The starting design is a 69-residue helical minibinder that rests its first and third helices against the target, an AMP-binding enzyme C-terminal domain-containing protein from Bdelloidea. All structures and outcomes described here are computed, and none has been confirmed by experiment.

Target: MIIRGGVNIYPIEIENVIIEHPSVAEAQIFSIPDERYGEEVCAWIKLKPNAPKCEPNDITQFLTDKIAFFKIPKHIRIVDKFIMTPTGKVQKFKLSEAMVHELKERGDSKK

Starting design: GLSNLTPIERENYLFALAYAKNLAKRERLSDEELEEIFRLIDEMMEDGYSPEEMWDRVYDRAEEIARRR

Modelled complex:
């Protein structure tokens, strides 16, 4: 459960919609800390093998008119793999840490 | 207008109201001060602002009200 601006958001609801996209194999919805909302919604997406080209904005556009805007992930990343335990379970808190680190690097004025 | 919201538009509107309540609790705003923010939300809905624009202005208005004290 994600709490954004005092409102409960359930990752499974968003994951169930995203996987309907014809290019998407798997989606992981999680949160990162956010100054204005407390938490902000993030998505890491694995595409199907040989999927058509798919960018983060294609996922946003797919979700438009399917779920309310406050549930649409603000930060979307297309990835080859998720961070997993030795038993193959996804660790969402590690995805959150990785996402925070990536956003800090983007926040530097360096190109 | 407010009278014919789609289900998605209604959810976004309800989020704006809930977010305003959350900010009012955090900033310890009075009921009257919170009502000022509700009126702002209704005006922005009537004027066709995007959800993100509304939430940014809600945040800024709550912060501005808190600074008046």
């Amino acid at each position: 459960m994600i709490i954004r601006g005092g409102v409960n958001i359930y990752p499974i609801e968003i994951e169930n919609v995203i996987i309907e996209h014809p290019s998407v194999a798997e989606a992981q919805i999680f949160s990162i800390p956010d100054e204005r909302y407390g938490e902000e919604v993030c998505a890491w997406i694995k595409l199907k093998p040989n999927a058509p080209k798919c960018e983060p904005n294609d996922i946003t556009q797919f979700l438009t008119d399917k779920i309310a805007f406050f549930k649409i992930p603000k930060h979307i990343r297309i990835v080859d793999k998720f961070i997993m335990t030795p038993t193959g379970k996804v660790q969402k808190f590690k995805l959150s840490e990785a996402m925070v680190h990536e956003l800090k690097e983007r926040g530097d004025s360096k190109k | 207008g407010l009278s014919n919201l789609t289900p998605i538009e209604r959810e976004n509107y309800l989020f704006a109201l809930a977010y305003a309540k959350n900010l009012a609790k955090r900033e310890r705003l009075s009921d009257e001060e919170l009502e000022e923010i509700f009126r702002l939300i209704d005006e922005m809905m009537e004027d066709g602002y995007s959800p993100e624009e509304m939430w940014d202005r809600v945040y800024d208005r709550a912060e501005e009200i808190a600074r008046r004290r």

Along binder helix 1, I8 lies against the target loop from D65 to A68, E11 forms a salt bridge with target K71, and N12 hydrogen-bonds to the backbone of target F69 and F70. Binder F15 sits among target R4, V7, Y37 and F70. Binder Y19 touches target G5 and Y37 and hydrogen-bonds to the backbone of target R36, while binder N22 covers target G5 and G6.

On binder helix 3, P51, E52 and W55 gather around target F69, with W55 also reaching target Y37 and F70. Binder Y59 leans on target R36, which forms salt bridges with binder D56 and D60. Every substitution is in the binder, and each mutant is compared with the reference, the best design so far.

Q: What happens when A18W and D60Q are made together?

A: The result is a large predicted loss, and the binder can no longer be placed reliably. A18 only grazes target G5 and V7, so tryptophan may be too bulky there, while glutamine at 60 removes a charge that pairs with target R36. Either could be responsible.

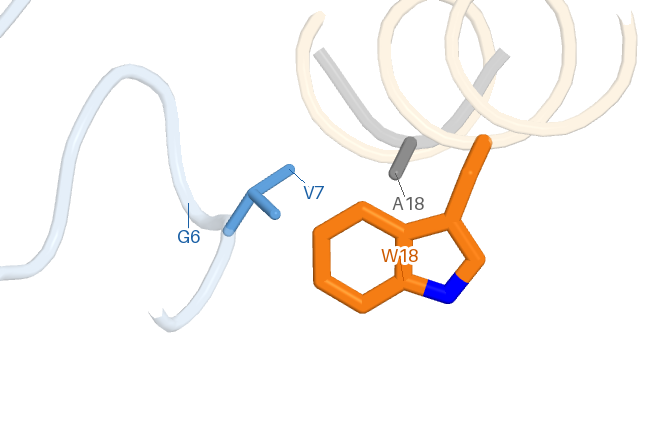
A18W near target G6 and V7, with the old side chain in gray, the new one in orange and target residues in blue. Only one of the repeated predictions is pictured each time, with dashes for its possible hydrogen bonds; the description keeps to bonds found in a majority of the models.

Q: How does N12H with F15Y fare?

A: This pair is expected to reduce affinity sharply, leaving no dependable binding arrangement. Histidine may fail to reproduce the bonds from N12 to the target backbone, and tyrosine brings a hydroxyl into the largely nonpolar surroundings of F15.

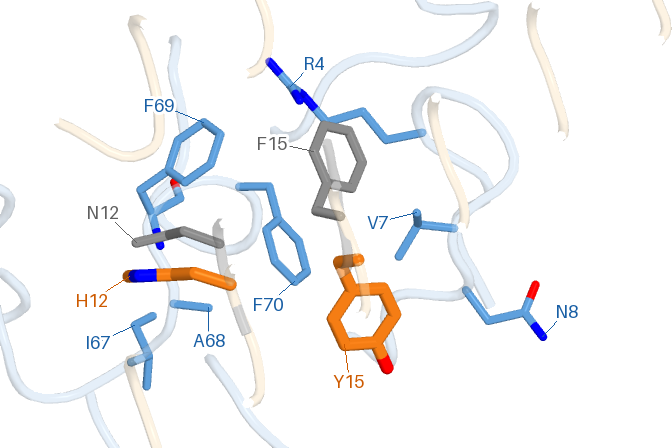
F15Y and N12H with target R4, V7, N8 and I67 through F70.

Q: What about E11A and Y19T?

A: They bring a large predicted loss, with the binder's position uncertain. Alanine cannot form the salt bridge to target K71, and threonine is probably too short to span target G5, R36 and Y37 as tyrosine does.

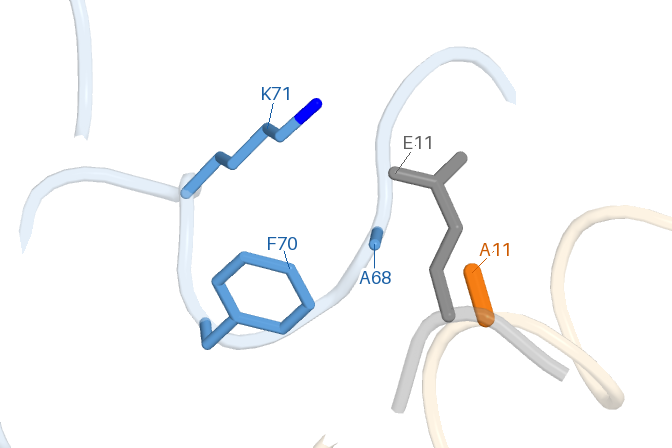
E11A beside target A68, F70 and K71.

Q: What follows from Y19W with D56G?

A: The mutant is expected to reduce affinity. W19 lies against target G5, R36 and Y37 but lacks the backbone hydrogen bond, and G56 gives up a salt bridge to target R36. Binder N12, F15 and N22 also lose contacts, suggesting that helix 1 sits less well.

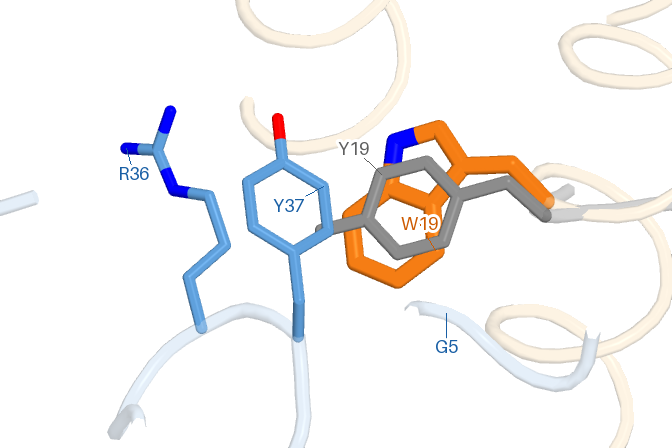
Y19W against target G5, R36 and Y37.

Q: Suppose F15Y is paired with I8V?

A: A large loss is predicted. Y15 gains hydrogen bonds to target R4 but leaves target Y37, and the shorter V8 retains only I67 of the target loop. Binder N12 also loses its bond to target F70, and binder E52 its contact with target F69. New hydrogen bonds apparently do not repay the lost packing.

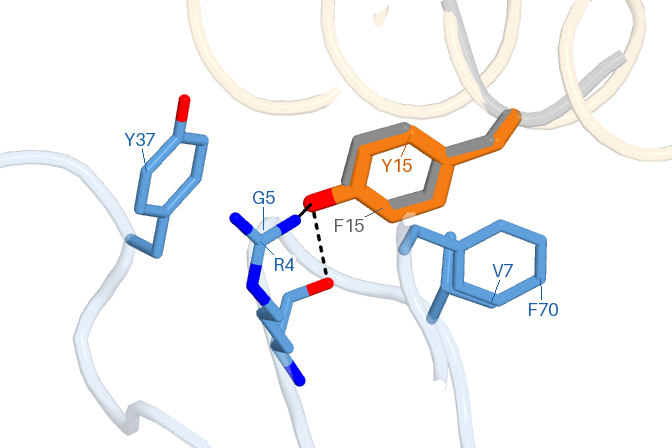
F15Y among target R4, G5, V7, Y37 and F70.

Q: What do E11K and R26L do?

A: Together they give a predicted loss. K11 still touches target A68, but a like charge now replaces the salt bridge partner of target K71. L26 drops the faint contacts of R26 with target E35 and R36, and binder I8 and N12 slip off target A68. Repulsion is a plausible contributor.

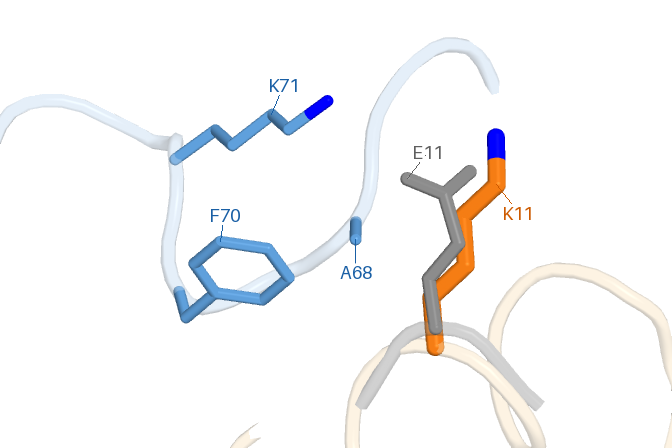
E11K near target A68, F70 and K71.

Q: How does the design respond to Y19Q and D56A?

A: Predicted affinity falls steeply. Q19 touches target G5 and bonds to its backbone, but reaches neither R36 nor Y37, and A56 abandons target R36. Binder N22 trades its packing for a hydrogen bond to target G5, while binder N12 loses its bond to target F70. These new polar contacts seem a poor exchange for a ring and a salt bridge.

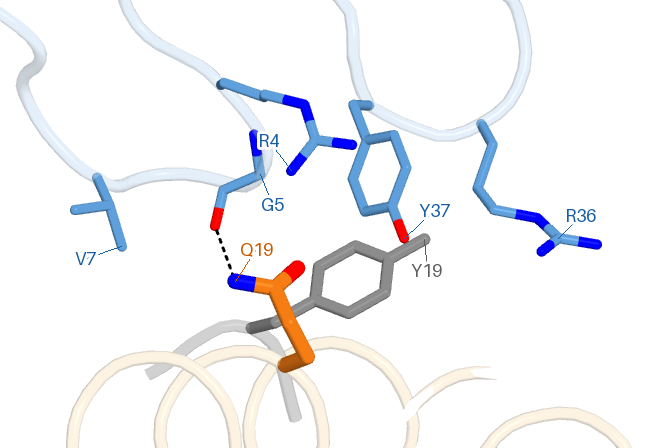
Y19Q with target R4, G5, V7, R36 and Y37.

Q: What is the effect of E11G with Y19H?

A: It is a large predicted loss, without a trustworthy model of the complex. Glycine removes the salt bridge to target K71 and tends to loosen helices. Histidine keeps a ring at 19 but may not reach the backbone of target R36.

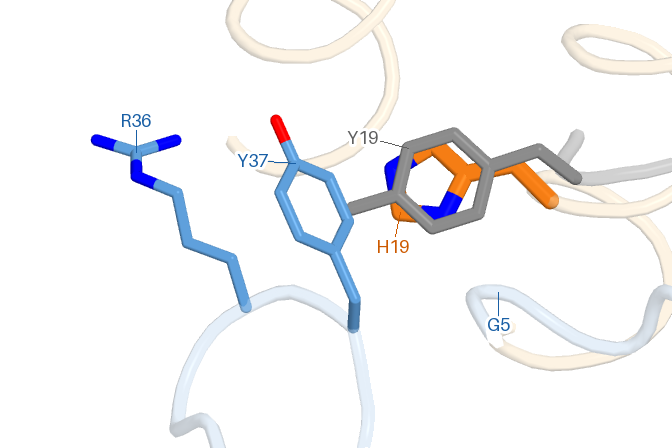
Y19H beside target G5, R36 and Y37.

Q: And Y19Q combined with N22Y?

A: This mutant is expected to reduce affinity greatly, and its placement is unresolved. The ring at 19 is gone, and a bulky tyrosine at 22 may crowd target G5 and G6. The starting design remains the reference.

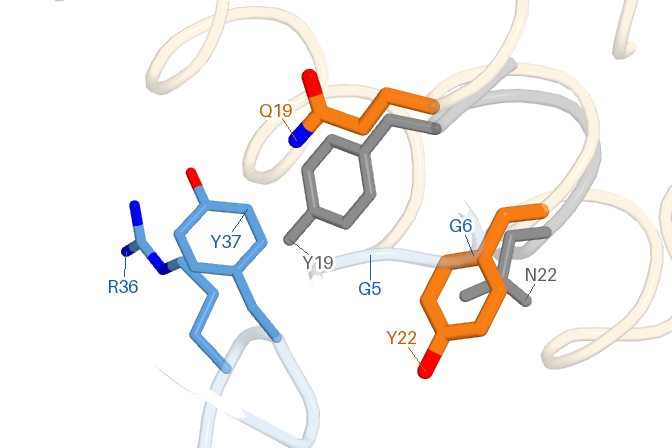
N22Y and Y19Q near target G5, G6, R36 and Y37.

Q: What comes of I8L and E9Q?

A: They yield a predicted gain, and both are carried into a new reference. L8 touches the same target residues as I8, D65 through A68, while position 9 has no lasting contact before or after. Binder E52 moves off target F69. The contacts do not explain the gain, though leucine's greater preference for helices might contribute.

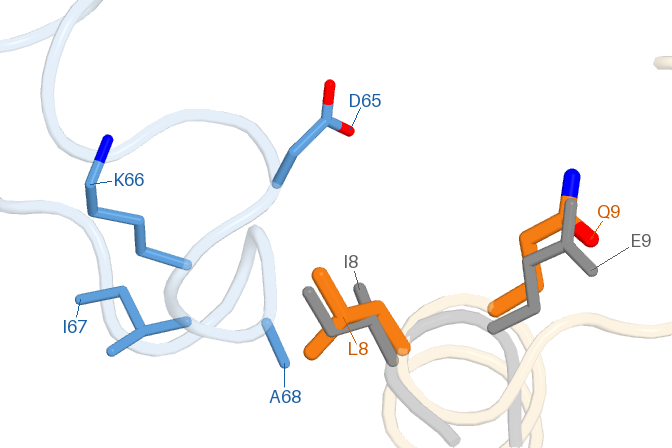
I8L and E9Q by target D65, K66, I67 and A68.

Q: From this reference, what do L8F and D60Y do?

A: The outcome is a predicted loss. F8 covers the same target loop, and Y60 replaces a salt bridge to target R36 with packing and a hydrogen bond. Binder W55 loses the contacts it has in the reference with target R4 and Y37. The missing charge or the added bulk could be at fault.

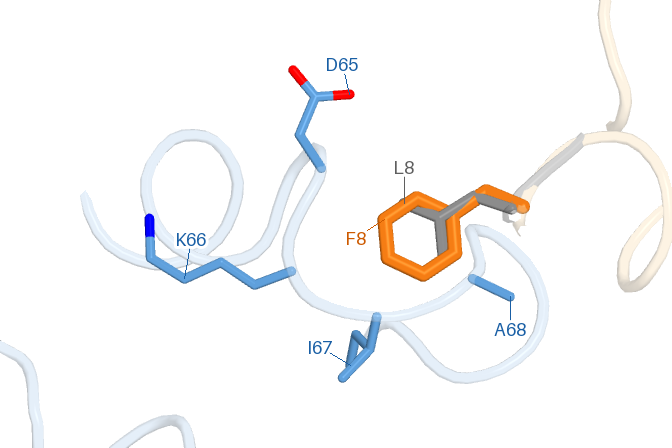
L8F against target D65, K66, I67 and A68.

Q: How about E52Y with Y59N?

A: A large predicted loss results, and no reliable pose emerges. In the reference, E52 forms a salt bridge with target K74, which tyrosine cannot do. Asparagine at 59 lacks the broad ring that lies against target R36, a favorable kind of partner for arginine.

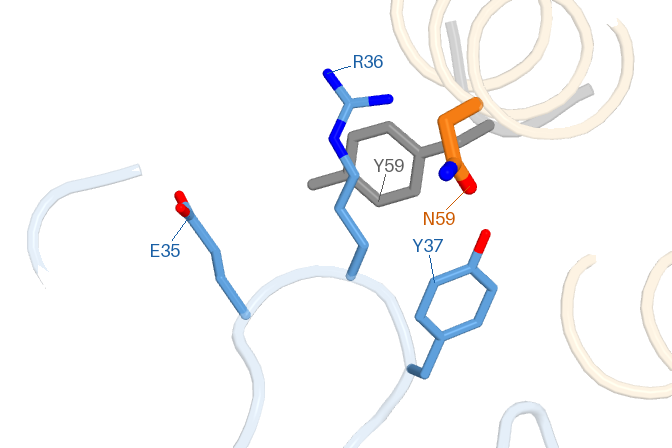
Y59N, laid onto the earlier design's pose, with target E35, R36 and Y37.

Q: What happens with E52Q and W55Y?

A: The pair is expected to enhance affinity, and this mutant becomes the reference. Q52 exchanges the salt bridge to target K74 for contact with target F69. The smaller Y55 keeps target F69 and F70 while releasing R4 and Y37. Binder R26 gains a hydrogen bond to the backbone of target E35, and binder N12 loses its bond to target F70. The fit around target F69 may improve, but neither substitution can be credited alone.

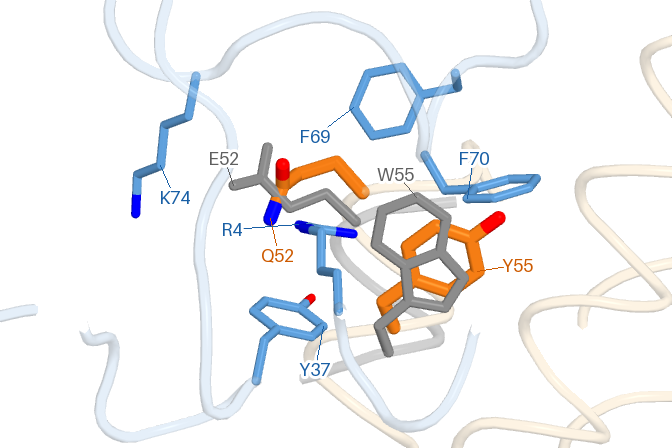
W55Y and E52Q with target R4, Y37, F69, F70 and K74.

Q: What does E11A do alongside R69Q, at the binder's C-terminus?

A: Predicted affinity is essentially unchanged, so the reference stays. A11 loses the salt bridge to target K71 and only brushes A68 and F70, while binder N12 regains its bond to target F70. Binder position 69 makes no steady contact either way. This points to Y19T as the likelier cause of the earlier loss with E11A, although the reference has since changed.

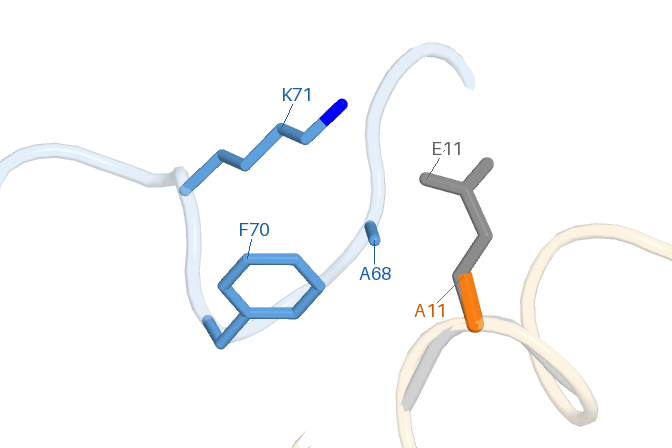
E11A next to target A68, F70 and K71.

Q: And if E11A comes with D31E?

A: The prediction is again about level, and neither substitution is kept. Position 31, on binder helix 2, stays off the target. The salt bridge to target K71 disappears and the bond from binder N12 to target F70 returns, so one may offset the other.

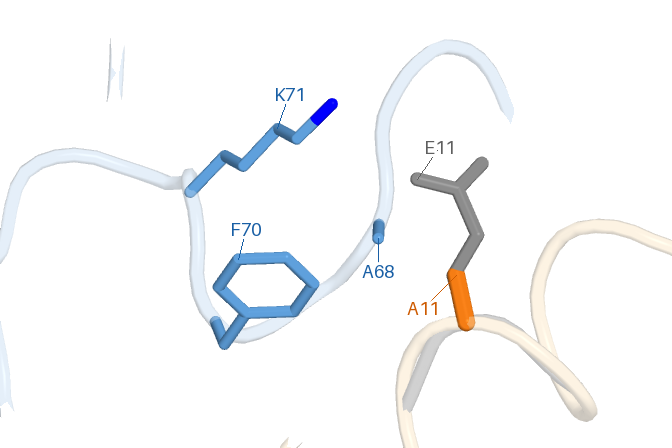
E11A shown with target A68, F70 and K71.

Q: What about D31E together with E32R?

A: No appreciable change is predicted, and the reference stands. Neither helix 2 position engages the target before or after, which probably explains why even a charge reversal is tolerated.

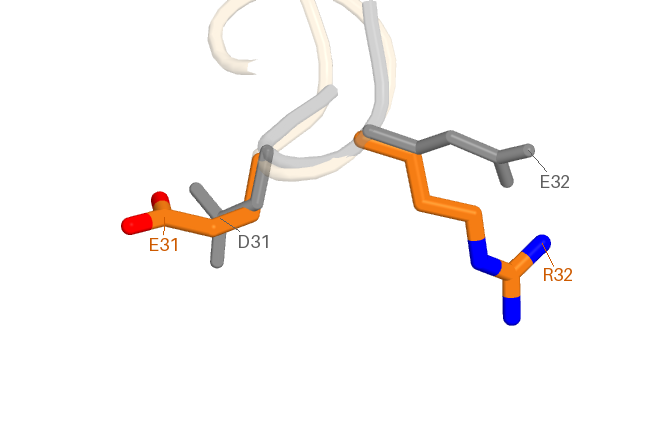
D31E and E32R, with no target residue close enough to be drawn.

Q: How do E11D and F15K fare?

A: They are expected to reduce affinity severely, and the binder has no convincing placement. Lysine removes the ring nestled among target V7, Y37 and F70 and would put a positive charge near target R4. Aspartate at 11 keeps its charge but shortens its reach. Since alanine appears tolerated there, F15K is the likelier cause.

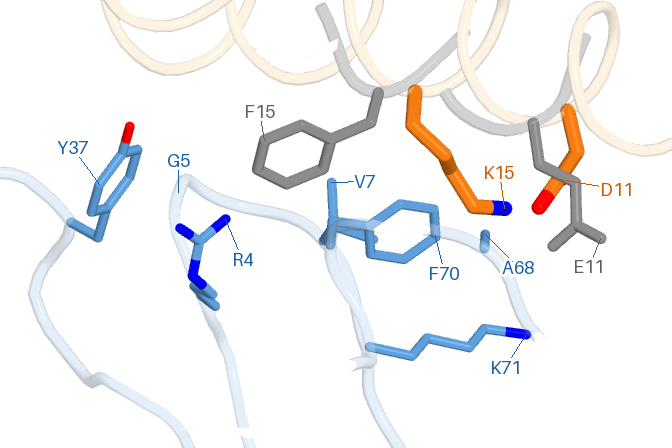
F15K and E11D with target R4, G5, V7, Y37, A68, F70 and K71.

The best design overall carries I8L, E9Q, E52Q and W55Y. It shows a large predicted gain over the start, and its interface is modelled with confidence.

Final design: GLSNLTPLQRENYLFALAYAKNLAKRERLSDEELEEIFRLIDEMMEDGYSPQEMYDRVYDRAEEIARRR

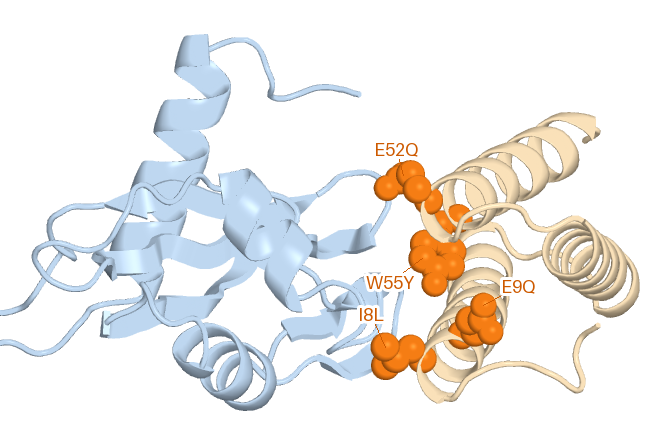
The whole final complex, with the target in pale blue, the binder in pale orange and side chains that differ from the start as orange spheres.

Against this target, the predictions favor a first helix with leucine at 8 along the target loop from D65 to I67, asparagine at 12 bonding to the backbone of target F69, and phenylalanine at 15 among target R4, V7, Y37 and F70. They favor tyrosine at 19, which both packs against target Y37 and bonds to the backbone of target R36, and a modest side chain such as asparagine at 22 over target G5 and G6. On the third helix, they favor P51, Q52 and Y55 around target F69, with the acids D56 and D60 and the ring of Y59 engaging target R36.

Binder positions 31, 32 and 69 appear permissive, and the salt bridge from E11 seems dispensable. The predictions disfavor mutants with a hydroxyl or charge at 15, a replacement for Y19 or Y59, bulky rings at 18 or 22, histidine at 12, valine or phenylalanine at 8, lysine at 11, or a missing acid at 56 or 60. Because the substitutions come in pairs, each of these preferences remains an inference.